# Fitting a minibinder to an ArsR-type helix-turn-helix protein

A protein surface that mixes arginines with polar and nonpolar side chains poses a chemical problem: a binder must cover the greasy patches while compensating every charged or polar group that it strips of water. Here that surface belongs to an HTH arsR-type domain-containing protein from Alphaproteobacteria, and its partner is a 79-residue minibinder.

Target sequence: MNGPIKYTEGFGGTPGAAFHAVTLLKTLSHEGRLQILCLLLDRDLSVGQLAEALGLSQPTASQQLMRLRAEGYLGARRVGKMVIYHLLRQDVKPIIEALRDAFCVAPQER

Starting binder: SKIHGYDKFTPEDAEDIFYDNGLDISEEDAEAILEQAKRDFREERREAGADGESEDETFLKFANLLLSYGQEFMRRRNQ

All structures and binding outcomes described here come from computational prediction rather than measurement. Each mutant carries one or more swaps in the binder and is compared with the baseline, the best design up to that point.

## Helix 1 and the loop before it

The first mutant is D13I/I17F, both in binder helix 1. In the starting design, Asp13 forms a salt bridge with target Arg69, and Ile17 rests against target Met66. When the pair is evaluated, the result is a far tighter predicted binder than the baseline.

Ile13 loses the salt bridge but still lies against Arg69, while Phe17 spreads across target Ser62, Gln63 and Met66. Binder Asp20 also gains a backbone hydrogen bond with target Gln58. The broad ring probably covers the target helix more fully, and isoleucine may suit the hydrocarbon stem of arginine, although neither swap can be credited alone. Both enter the baseline.

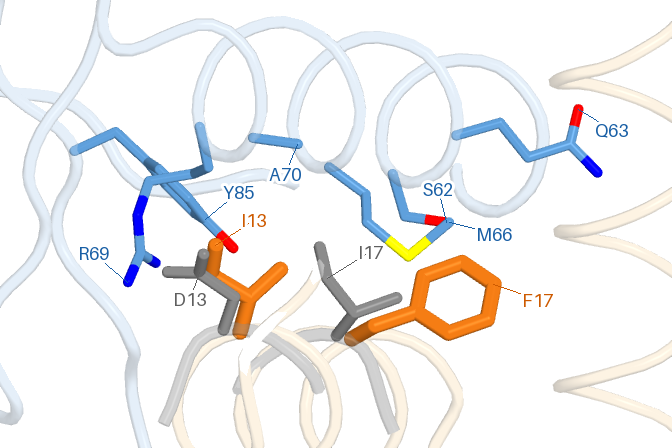
D13I/I17F is shown with old side chains in gray, new ones in orange, and target residues, including Ser62, Gln63, Met66 and Arg69, in blue. Each close-up shows one of several predicted models, with close polar atoms joined by dashes; the discussion ignores those that don't recur across predictions.

K8Y changes the loop before helix 1, where binder Lys8 leans on target Ala70. The prediction is that this swap may render the binder far less potent at binding than the baseline. Tyr8 still meets Ala70, but its binder neighbor Phe9 no longer does. A rigid ring may fit this loop poorly, though the contacts do not explain so large a loss. Lys8 stays.

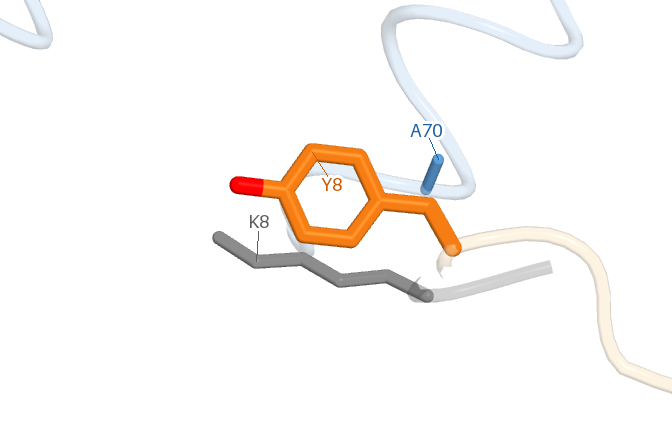
K8Y is shown beside target Ala70.

D20E lengthens an acidic side chain by one methylene. Besides its backbone bond with target Gln58, binder Asp20 touches target Val47 and Tyr85 and hydrogen-bonds to the latter. The binder bearing D20E is predicted to stick less well than the baseline. Glu20 keeps those interactions and even reaches target Val83 and Ser62, so lost contacts are not the explanation. Perhaps the longer, more flexible chain costs more to hold in place. Asp20 is retained.

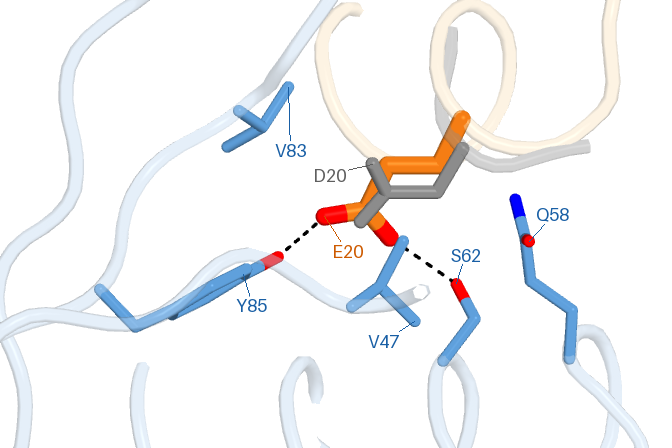
D20E is shown among target Val47, Gln58, Ser62, Val83 and Tyr85.

F17L/E55R replaces the ring that spans target Ser62, Gln63 and Met66, and reverses the charge of binder Glu55, a helix 3 residue paired with target Arg67. Set against the baseline, its computed binding is far worse. Leu17 no longer reaches Gln63, and Arg55 puts a positive charge close to Arg67. Reduced coverage and repulsion are both plausible causes, and this mutant cannot separate them. Neither swap is kept.

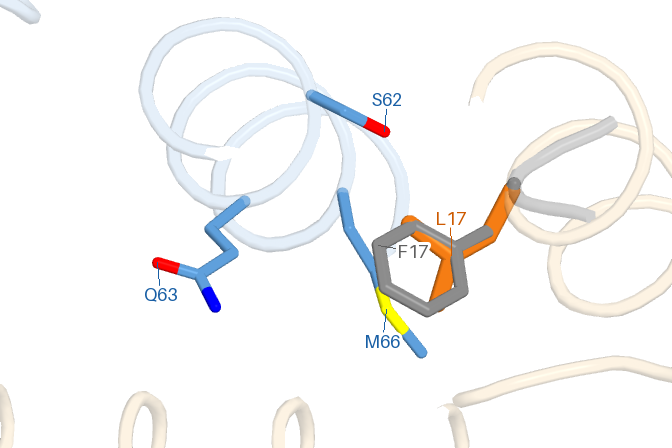
The F17L swap is shown against target Ser62, Gln63 and Met66.

I13T puts a smaller, polar side chain where binder Ile13 lies along target Arg69. The modelled interaction with the target suffers relative to the baseline. Thr13 hydrogen-bonds to Arg69 in place of the earlier packing. Because a hydroxyl can bond just as readily to water, the new bond probably fails to repay the lost nonpolar contact. Ile13 remains.

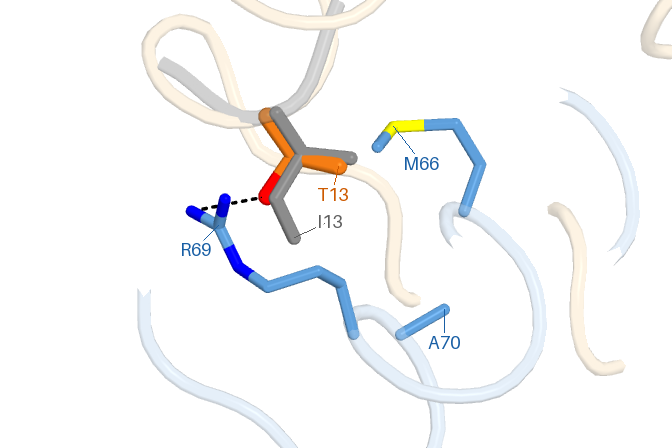
I13T is shown with target Met66, Arg69 and Ala70.

## Where helix 1 meets the target's strands

E12K/E15V removes two acids from the binder. Glu12 only grazes target Arg69, whereas Glu15 lies against target Arg78 and forms a salt bridge with it. On evaluation, this mutant is predicted to be about as tight a binder as the baseline. Lys12 makes glancing contact with target Arg69 and Ala76, and Val15 scarcely reaches Arg78. The salt bridge seems to contribute little, unless the two swaps offset each other. The baseline is unchanged.

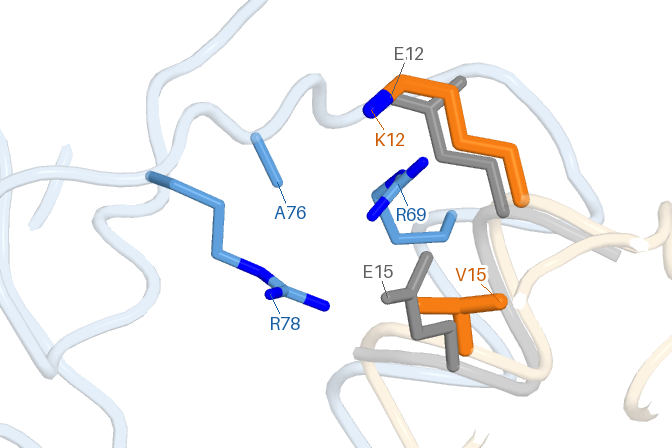
E12K/E15V is shown near target Arg69, Ala76 and Arg78.

E15W alone replaces that same partner of target Arg78 with a large aromatic residue. The swap is expected to leave the binder about as potent at binding as the baseline. Trp15 lies against Arg78 and makes a backbone hydrogen bond with it. These contacts may simply substitute for the salt bridge, or the position may matter little. The swap is not carried forward.

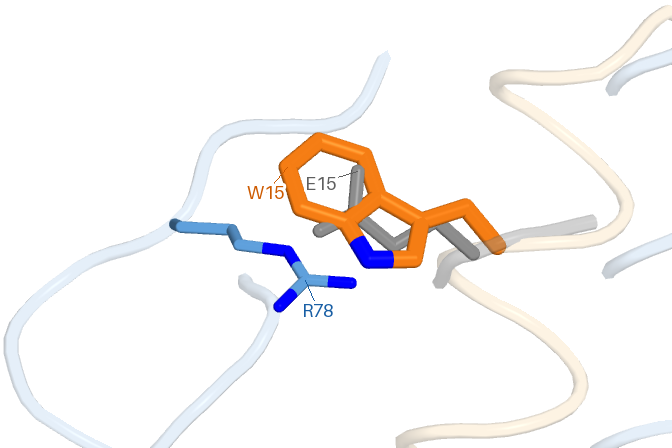
E15W is shown beside target Arg78.

## The C-terminal end of helix 1

F17T/N21E alters binder Phe17, which covers target Ser62, Gln63 and Met66, and binder Asn21, which hydrogen-bonds to Ser62. The binder bearing both swaps is predicted to stick far worse than the baseline. Glu21 preserves the hydrogen bond, but Thr17 touches only Met66. As with leucine, a smaller residue at position 17 leaves part of the target helix uncovered. That is a likely cause, although the new charge at position 21 could also contribute. Both swaps are set aside.

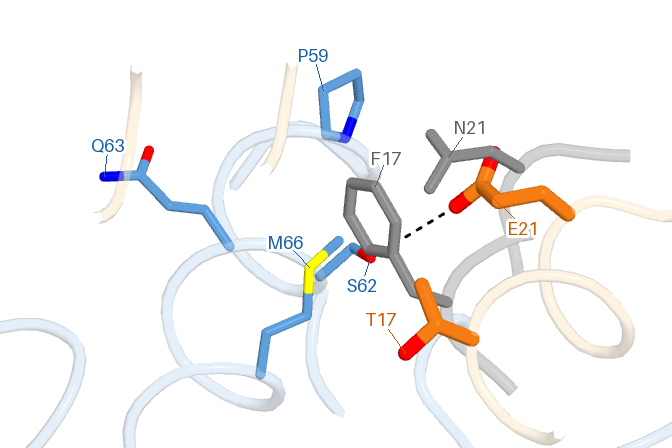
F17T/N21E is shown with target Pro59, Ser62, Gln63 and Met66.

I13S/D20L exchanges the isoleucine on target Arg69 for serine, and the aspartate beside target Val47, Gln58 and Tyr85 for leucine. Compared with the baseline, predicted binding is far worse. The mutant cannot be placed reliably on the target, so its contacts offer no explanation. By inference, it gives up both a nonpolar contact and a polar anchor. The baseline stands.

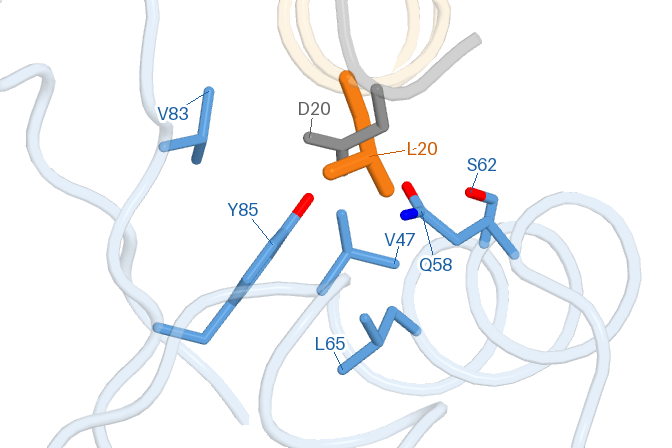
The D20L swap of I13S/D20L is shown with target residues including Val47, Gln58, Leu65 and Tyr85.

D20L by itself removes the carboxylate that bonds to target Tyr85 while leaving binder Ile13 in place. The computed interaction suffers greatly relative to the baseline. Leu20 touches target Val47, Ser62 and Val83, but the hydrogen bonds to Tyr85 and Gln58 disappear. Binder Phe17 and Asn21 also lose their hold on target Ser62, and binder Asp16 parts from Val83. Together with D20E, this suggests that a short acid seats this whole end of the helix. Asp20 stays.

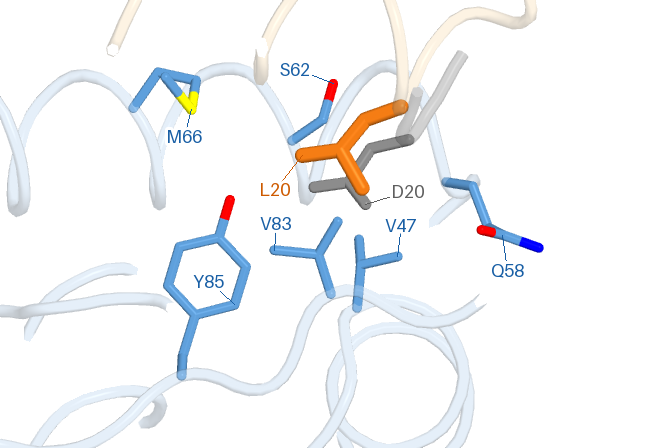
D20L is shown among target Val47, Gln58, Ser62, Val83 and Tyr85.

## The N-terminal loop and the flanks of the helices

G5I adds a side chain to the binder's N-terminal loop, where Gly5 just brushes target Ala70. Evaluating this swap gives a tighter predicted binder than the baseline. Ile5 settles against target Arg67 and Glu71, and binder Phe59 gains contact with target Gln63. The isoleucine probably extends the interface over the hydrocarbon portions of the charged side chains, and replacing glycine may also steady the loop. G5I joins the baseline.

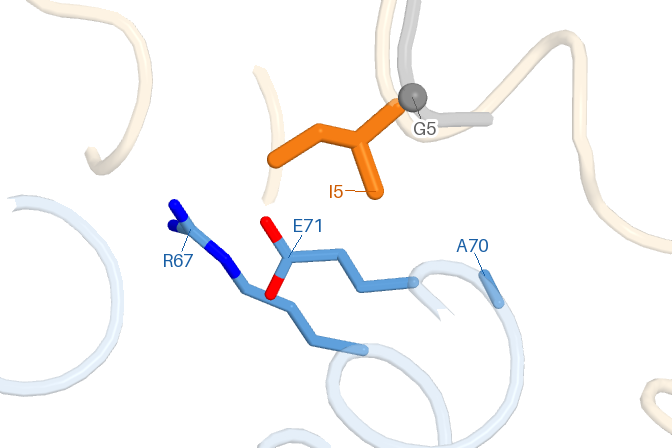
G5I is shown with target Arg67, Ala70 and Glu71.

L60E places an acid in helix 3, where binder Leu60 rests on target Gln63. By prediction, the swap may leave binding about as potent as that of the new baseline. Glu60 makes only faint contact with Gln63, which suggests that the leucine's packing is worth little. The baseline keeps Leu60.

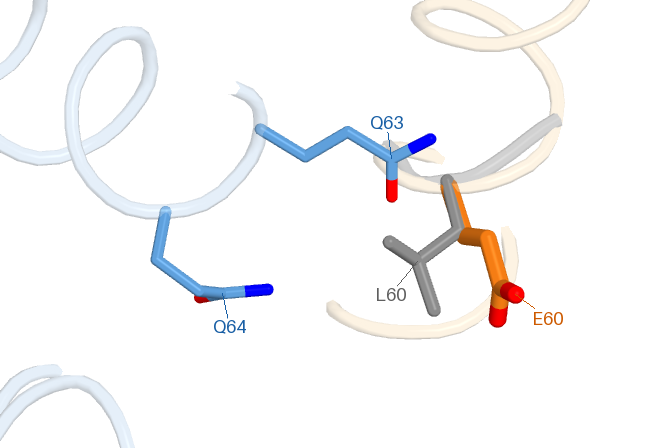
L60E is shown near target Gln63 and Gln64.

E15G removes the side chain of binder Glu15, which forms a salt bridge with target Arg78. The binder bearing it is predicted to stick about as well as the baseline. Gly15 hardly contacts Arg78. With valine, tryptophan and glycine all tolerated, position 15 appears permissive, possibly because binder Asp16 also pairs with Arg78. The swap is not adopted.

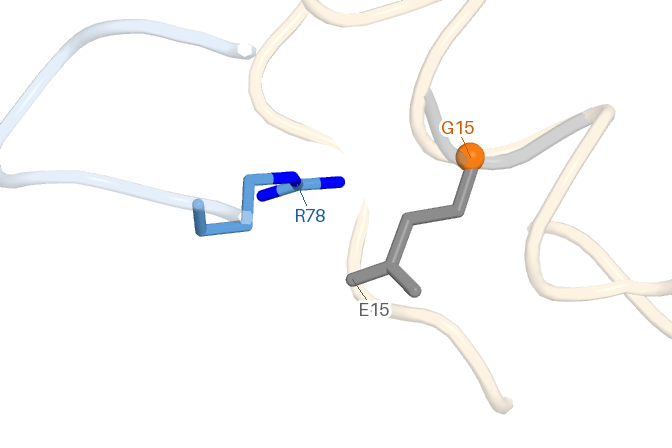
E15G is shown beside target Arg78.

K8L replaces the binder lysine that leans on target Ala70 with an uncharged aliphatic residue. Mutant and baseline come out about equivalent in computed binding. Leu8 keeps the Ala70 contact, and binder Leu66 comes to touch target Met66. The positive charge thus seems dispensable, and the earlier tyrosine result more likely reflects ring size or shape. Lys8 remains in the baseline.

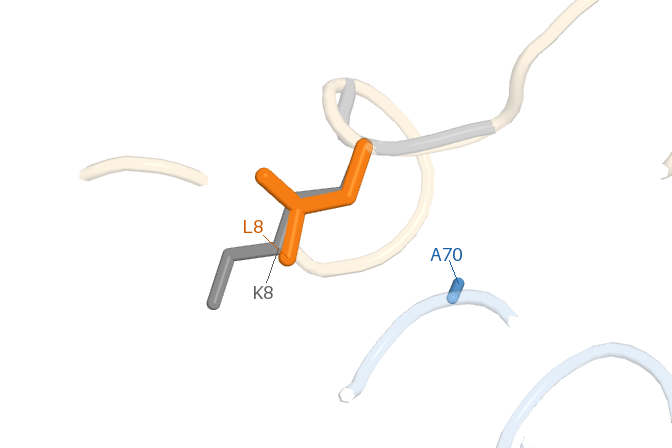
K8L is shown next to target Ala70.

F9V shrinks binder Phe9, a loop residue lying against target Met66 and Ala70. The predicted interaction benefits relative to the baseline. Val9 keeps only the Met66 contact, and binder Leu66 now meets that methionine too. Meanwhile, binder Ile13 loses touch with target Ala70, and binder Phe59 with target Gln63.

The smaller residue may let the binder settle more comfortably around Met66. The contacts alone do not establish this, since K8L brings in Leu66 without a predicted gain. F9V is carried forward.

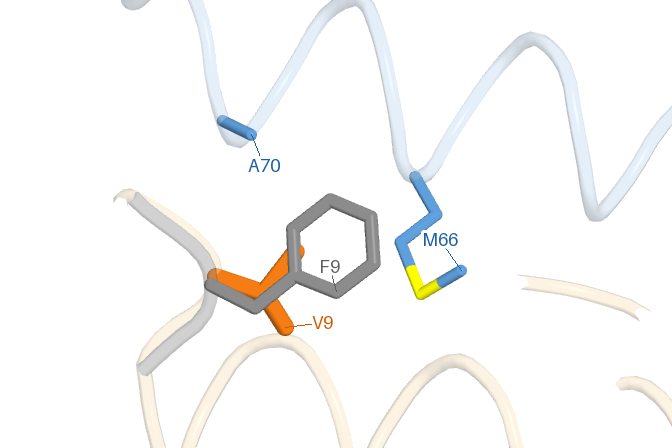
F9V is shown with target Met66 and Ala70.

L60E/A63S makes two helix 3 positions polar. In the current baseline, binder Leu60 only skims target Gln63, while binder Ala63 sits against it. Evaluated together, the swaps give a binder predicted to be about as tight as the baseline. Glu60 and Ser63 both contact Gln63 without adding a hydrogen bond, so this flank appears to accept polar groups without rewarding them. Neither swap is kept.

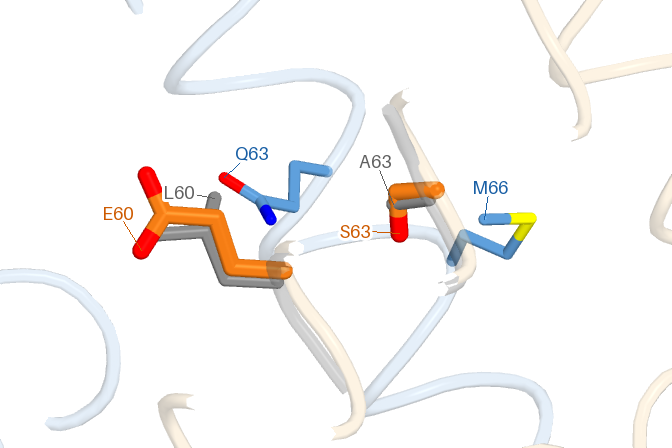
L60E/A63S is shown with target Gln63 and Met66.

## The interface as a whole

The best design in the series is G5I/F9V/D13I/I17F. It is predicted to bind far better than the starting design, and its interface is modelled with confidence.

Final binder: SKIHIYDKVTPEIAEDFFYDNGLDISEEDAEAILEQAKRDFREERREAGADGESEDETFLKFANLLLSYGQEFMRRRNQ

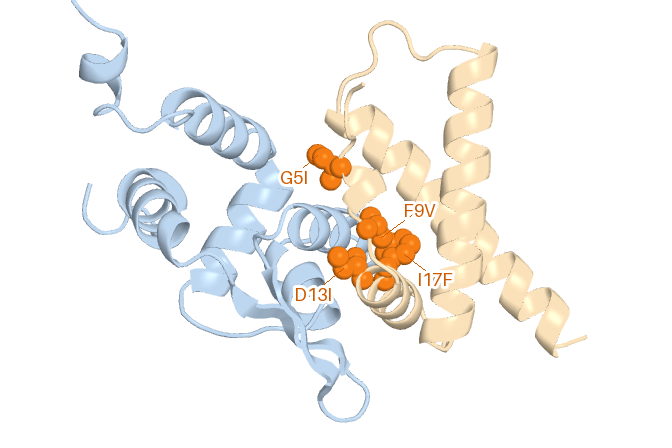
The whole final complex is shown with the target in pale blue, the binder in pale orange, and side chains that differ from the start as orange spheres.

The predictions favor a nonpolar cluster around target Met66, built from binder Val9, Ile13, Phe17, Phe59 and Leu66. Size matters differently at each position. An aromatic ring appears to suit position 17, although it is never varied alone, while position 9 prefers valine to phenylalanine. Isoleucine is favored over threonine at 13, and over glycine at 5, where it reaches target Arg67 and Glu71.

Around this cluster, the predictions favor a short acid at binder position 20, bonded to target Tyr85. Binder Asp16 pairs with target Arg69 and Arg78, and binder Asp56 with target Arg33 and Arg67. Binder Tyr19 covers target Arg78, Lys81 and Val83, while binder Asn21 and Asn64 bond to target Ser62 and Gln63, respectively. Apart from Asp20, none of these is tested individually.

Binder positions 15 and 60 tolerate the swaps tried, as do 12 and 63 within double mutants. The predictions argue against tyrosine at 8, a longer or nonpolar residue at 20, and a small polar residue at 13. With less certainty, they also argue against shrinking residue 17 or placing a positive charge at 55, opposite target Arg67.